The target is E2 family protein E from bacteria, possibly a single domain of it: MSILERHFQDISKKHPNATLELQSGGTAVVSMPAVQLPKGWNRAEVGIKFVVPAGYPQAAPDCFWAEPALALEHGGTPQNTGQQATPGVPSEWLWFSWHPSTWKPNSDNLLTYLNVIRRRLGEAR

The starting binder is a nanobody of 125 residues: QVQLQESGGGLVQAGGSLRLSCAASGGAISDYSAGWFRQAPGKEREFVAASNPKGNITYYADSVRGRFTISRDNAKNTVYLEMNSLKPEDTAVYYCAATTASIDYWPNKYAYEFWGQGTQVTVSS

Predicted complex (target, then binder):
């Protein structure tokens, strides 16, 4: 069992609706269908995806995508967003350029980056 | 040992959709990763898609990603391939297969221990 498979099983235990799609070239896409959002967003929850780099865990995940309808509650565009095509993510999904501040390959994992995503989405900005 | 039987093939117009089923008997498909392969006349059997026993890890050939979806219903002992946006180059005999090999071997037809008889899919222009 690869390190990626083992780390994904830890996600799936806590989030049974999570999925992993393997890509050619050694990347993979983790999908979380419903991440809870605080007030300030235009919706109560959102689907997200993030890419696991081919060098994982030595390389960290460093951006994520959200469903295209996601916006601030008054229709504004969230900070640090754009459009970035990648295999396994629909082209219209909203890209977030959002990186971990630190990454320790021996201890950090997919749940670490999911928490980075949840902290970002915890602030409607 | 598990025995596999495909169904759901037929003639469909380009742009159309088709759903293939792979019914397992003599064993539980939940003990195996499942793969779909296809073979056009005069060509090698090629990988299409695979999923792990739980169905939450997937891998697709580049030529079908975004158009085809592998899924499974372990309670019905059945694996599916939903094919959308079909093209004439998708015309082939489609085979269901089962393996206990790790995900690194999913594209390798020689890693699969059990095979169905195949079902014909023909996509007309």

The site centers on a target strand running from T19 to Q23, with helix residues E5, F8 and S12 and loop residues A18, S24, P87 and G88 around it. Numbering is sequential along each chain and follows no antibody scheme.

At the start, the binder's CDR2 pairs with that strand through backbone hydrogen bonds, from N56 to target L20 and from T58 to target L20 and L22. Binder I57 rests against target F8, L20 and L22, while binder Y59 lies along L22, Q23 and S24. In the framework, Y60 meets target E21 and D62 hydrogen-bonds to target S24. From CDR3, I103 reaches target E5 and L22.

All structures and outcomes here are model predictions, untested by experiment. Each trial is compared with the reference, the best design so far.

## Trial 1

What happens when the binder takes I57W and Y59G in CDR2?

The variant is far inferior by the score. It has no reliable modelled placement, so its contacts cannot be read. Tryptophan may be too bulky for the space beside target F8, L20 and L22, and glycine removes the ring that lay along the strand. Either mutation could be responsible.

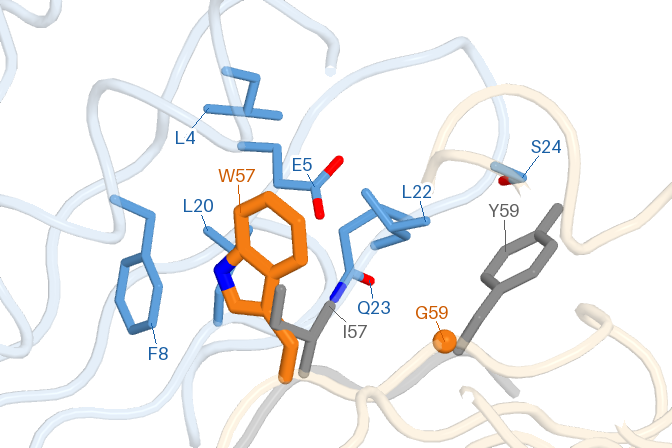
I57W and Y59G near target F8, L20 and L22 to S24, with old side chains gray, new ones orange and target residues blue. Here and below, any dashes link polar atoms that lie close in one sampled model; the text counts only contacts that most of the models share.

## Trial 2

How do I57E and T58L fare, side by side in CDR2?

By the score, they are far inferior to the reference, and the binder's position becomes uncertain. Burying a charged glutamate among the target's nonpolar F8, L20 and L22 is probably costly, although the effect of leucine at 58 cannot be separated out.

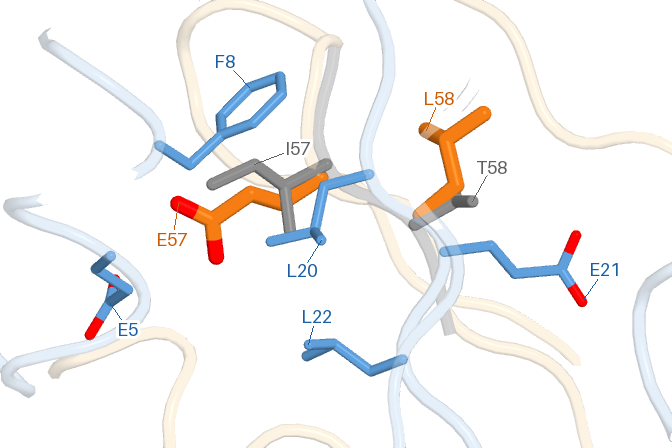
I57E and T58L, laid onto the reference's pose, with target F8, L20, E21 and L22.

## Trial 3

What follows from S33A in CDR1 and Y105E in CDR3?

The score is essentially unchanged, and the reference stays. Neither position touches the target consistently before or after mutation, which may explain the tolerance. Binder Y59 loses its contact with target S24 at no evident cost.

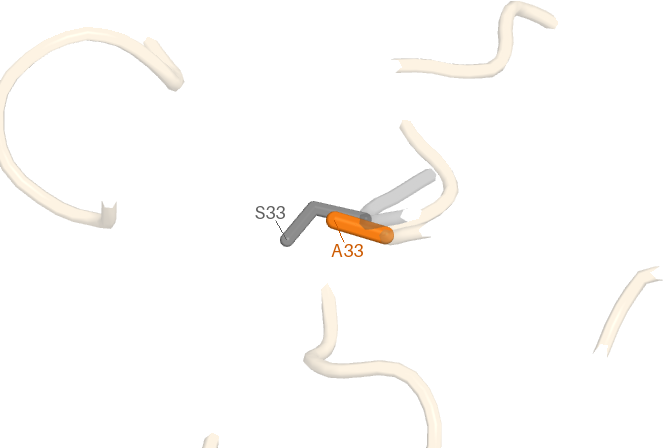
S33A on the binder, with no target residue near enough to draw.

## Trial 4

What is the effect of exchanging isoleucines for leucines with I57L and I103L?

This design is far inferior by the score. Binder L103 still meets target E5 and L22, but L57 keeps only L20 and L22, losing F8. Framework R65 gains a contact with target Q23. Leucine branches farther from the backbone than isoleucine, so side-chain shape at 57 may matter as well as hydrophobicity.

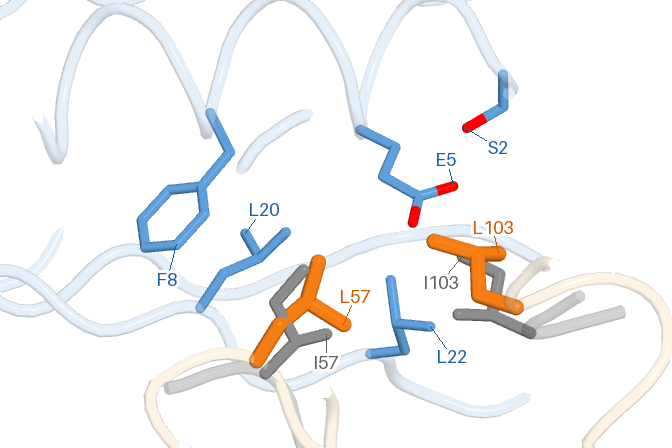
I57L and I103L among target E5, F8, L20 and L22.

## Trial 5

Where do N56L in CDR2 and I103Y in CDR3 leave the design?

They leave it about level with the reference and are not kept. Binder L56 retains the backbone bond to target L20 and adds contact with F8. Binder Y103 stays against target E5 and L22 and hydrogen-bonds to S2. Extra contacts do not necessarily improve a design.

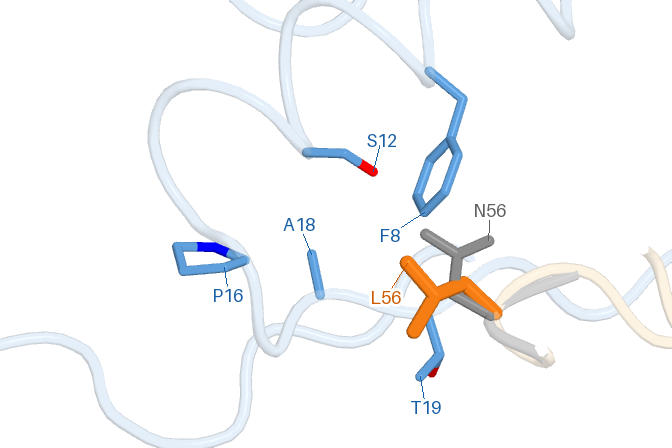
N56L beside target F8, S12, P16, A18 and T19.

## Trial 6

How does I57L perform together with T58H?

The pair is inferior by the score, and by a wide margin. Binder H58 preserves the backbone bonds and touches target T19, while L57 trades target F8 for E5 and Y59 slips off target S24. Leucine at 57 again loses F8 with a different partner mutation, which suggests that this contact matters.

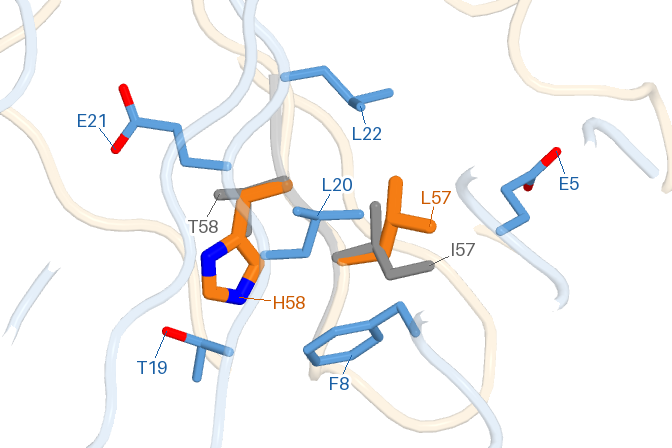
I57L and T58H with target E5, F8 and T19 to L22.

## Trial 7

What do the acidic mutations S102D and Y105E do in CDR3?

They make no appreciable difference to the score, so the reference stands. Old and new side chains alike lack lasting contact with the target, and the added charges probably remain in solvent.

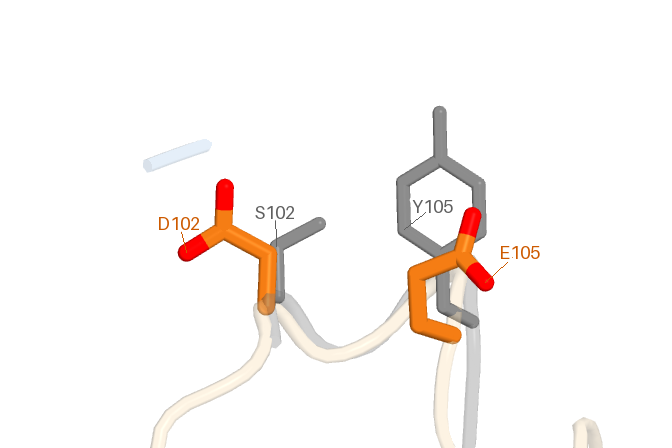
S102D and Y105E, with no target residue within drawing range.

## Trial 8

What comes of combining I57L with I103E?

The score marks this variant as far inferior. No dependable arrangement of the complex emerges. Leucine may again fit poorly at 57, and a glutamate at 103 could be repelled by target E5, which the isoleucine touched.

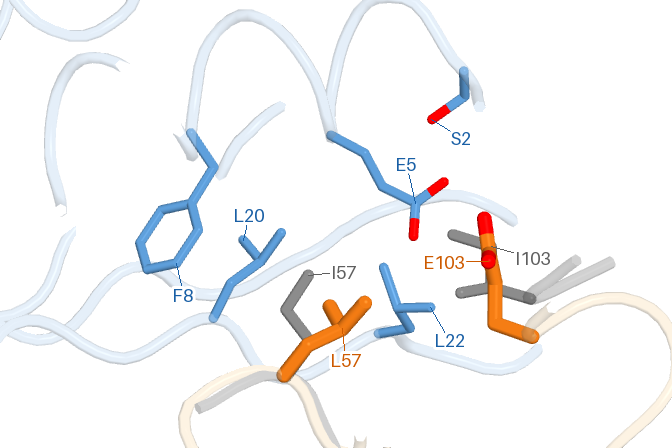
I57L and I103E near target S2, E5, F8, L20 and L22.

## Trial 9

How does the binder respond to I57E and Y59F?

It becomes far inferior by the score and cannot be placed on the target with confidence. Y59F removes only a hydroxyl, whereas I57E puts charge at a hydrophobic contact. The glutamate is the likelier cause, though this trial does not isolate it.

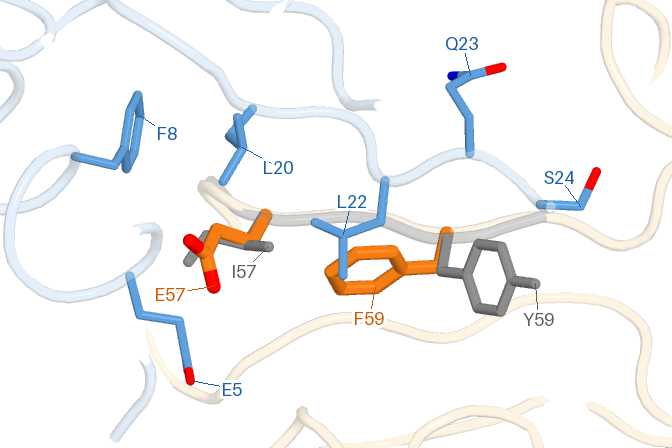
I57E and Y59F, superimposed on the reference's pose, with target F8, L20 and L22 to S24.

## Trial 10

What results from S33P in CDR1 and T58V in CDR2?

This variant is superior by the score and becomes the reference, carrying both mutations forward. Binder V58 keeps the backbone bonds to target L20 and L22 and now rests against E21. Binder W106 also comes into contact with target L22.

Valine has threonine's strand-friendly branched shape, with a methyl replacing the hydroxyl, which may suit the nonpolar stem of target E21. Binder P33, like the serine before it, has no stable target contact, but it could stiffen its loop, so the credit cannot be assigned.

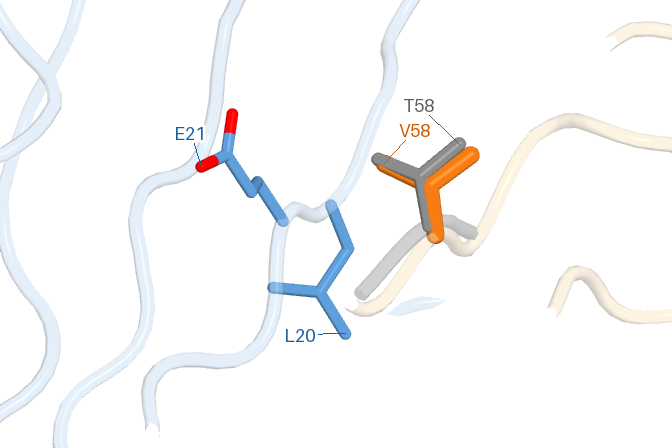
T58V next to target L20 and E21.

## Trial 11

How do N56K and I103M compare with the reference?

They roughly tie with it and are set aside. In the reference, binder N56 now touches target F8 as well as bonding to L20. Lysine keeps both interactions and adds a hydrogen bond to the backbone of target P16. Binder M103 reaches target L4 in addition to E5 and L22. The cost of ordering long, flexible side chains may offset these gains.

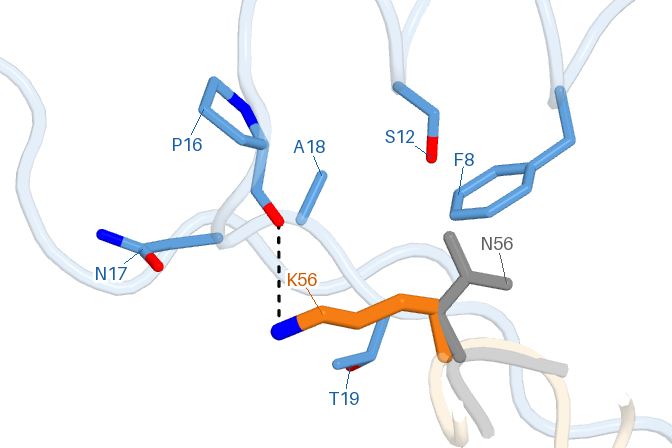
N56K with target F8, S12 and P16 to T19.

## Trial 12

What happens when CDR3 takes I103T and Y110R?

By the score the result is superior, and both mutations enter the reference. Binder T103 remains against target E5 and L22 and adds a hydrogen bond to E5, while binder W106 loses its contact with L22. Threonine plausibly suits this mixed surface, offering a hydroxyl to the glutamate and a methyl to the leucine. Position 110 makes no persistent target contact in either form, but an indirect contribution from arginine remains possible.

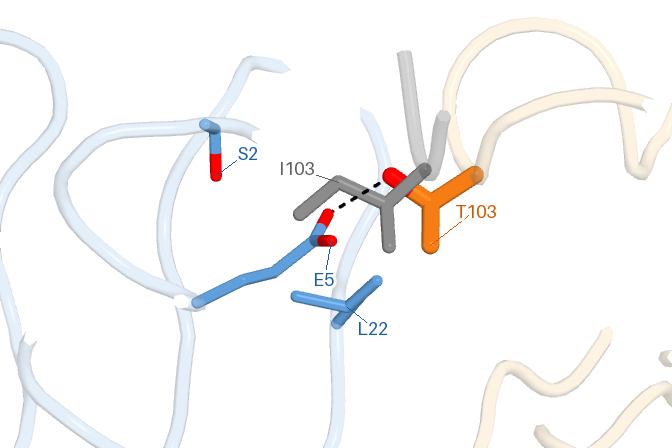
I103T beside target S2, E5 and L22.

## Trial 13

What is the outcome of N56Y and Y59Q in CDR2?

The design is far inferior by the score. Binder Y56 keeps the asparagine's contacts with target F8 and L20, but Q59 holds only L22, giving up Q23 and S24. Binder I57, though unmutated, shifts from target F8 to E5. A bulky neighbor may be displacing it, echoing the loss of F8 seen with I57L.

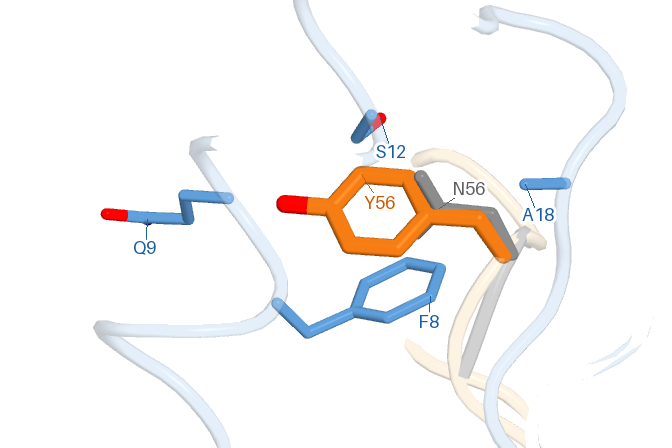
N56Y near target F8, Q9, S12 and A18.

## Trial 14

How does CDR2 fare with arginines from K54R and Y59R?

The score stays about the same, and neither mutation is retained. Binder R54 grazes target S12 and P16, where lysine had no regular contact. Binder R59 keeps target L22 but loses Q23 and S24. Glutamine lost the same contacts, so that loss alone seems insufficient to explain trial 13, unless R54 compensates here.

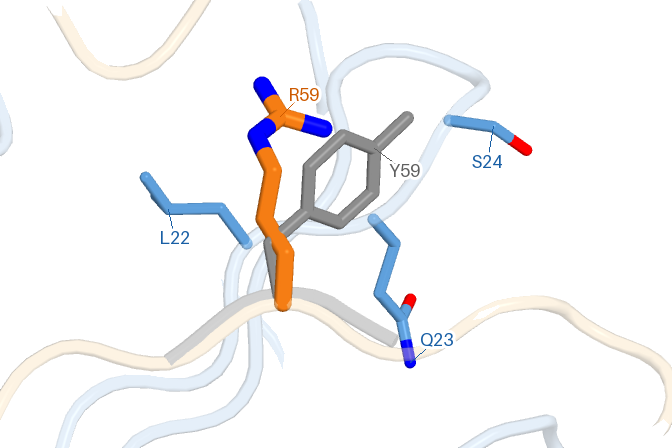
Y59R alongside target L22, Q23 and S24.

## Trial 15

Where does the design stand with N56T and Y59F?

It is inferior by the score, and the reference holds. Binder T56 still touches target F8 and bonds to L20, and F59 still covers target L22, Q23 and S24. The contacts do not explain the decline.

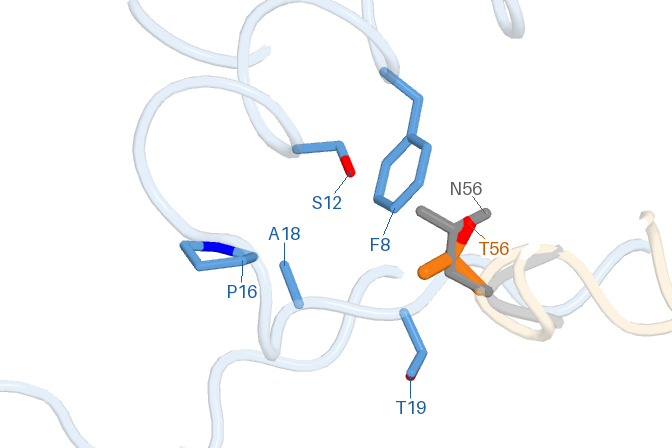
N56T with target F8, S12, P16, A18 and T19.

## The resulting design

The best design overall comes from trial 12 and carries S33P, T58V, I103T and Y110R. It is far superior to the start by the score, and its interface is predicted with confidence. In its framework, Y60 still meets target E21 and R65 forms a salt bridge with the same residue, while the starting bond from D62 to target S24 is no longer seen.

Its sequence is: QVQLQESGGGLVQAGGSLRLSCAASGGAISDYPAGWFRQAPGKEREFVAASNPKGNIVYYADSVRGRFTISRDNAKNTVYLEMNSLKPEDTAVYYCAATTASTDYWPNKRAYEFWGQGTQVTVSS

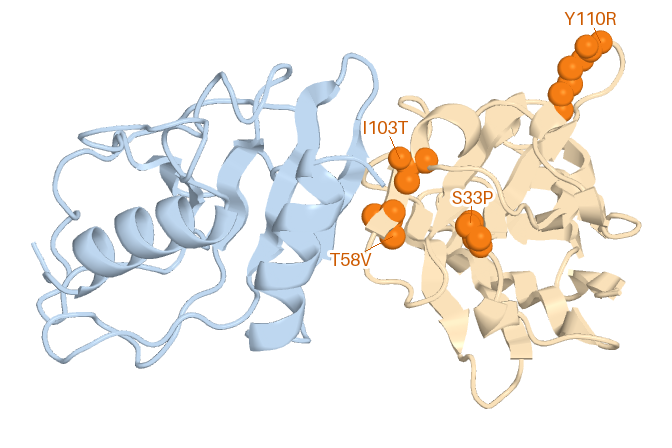
The whole final complex, with the target pale blue, the binder pale orange and the side chains changed by S33P, T58V, I103T and Y110R as orange spheres.

## What this target wants

The predictions favor a binder whose CDR2 backbone, at positions 56 and 58, pairs with target L20 and L22, with isoleucine at 57 seated against target F8, L20 and L22. They favor a small, branched, nonpolar residue at 58 beside target E21, and threonine at 103 beside target E5 and L22. Each of those gains arrives with a second mutation, so neither is established alone. Tyrosine at 59 covers the end of the target strand, and framework Y60 and R65 supply a ring and a positive charge for target E21.

Above all, the predictions argue against disturbing binder I57: every variant with tryptophan, glutamate or leucine there is far inferior by the score. Asparagine at 56 and tyrosine at 59 are the safest choices, since pairs containing L56, K56 or R59 only match the reference, and those containing Y56, T56, G59, Q59 or F59 fall below it. Preserving the fit against target F8 and the strand appears to matter more than adding contacts around the rim.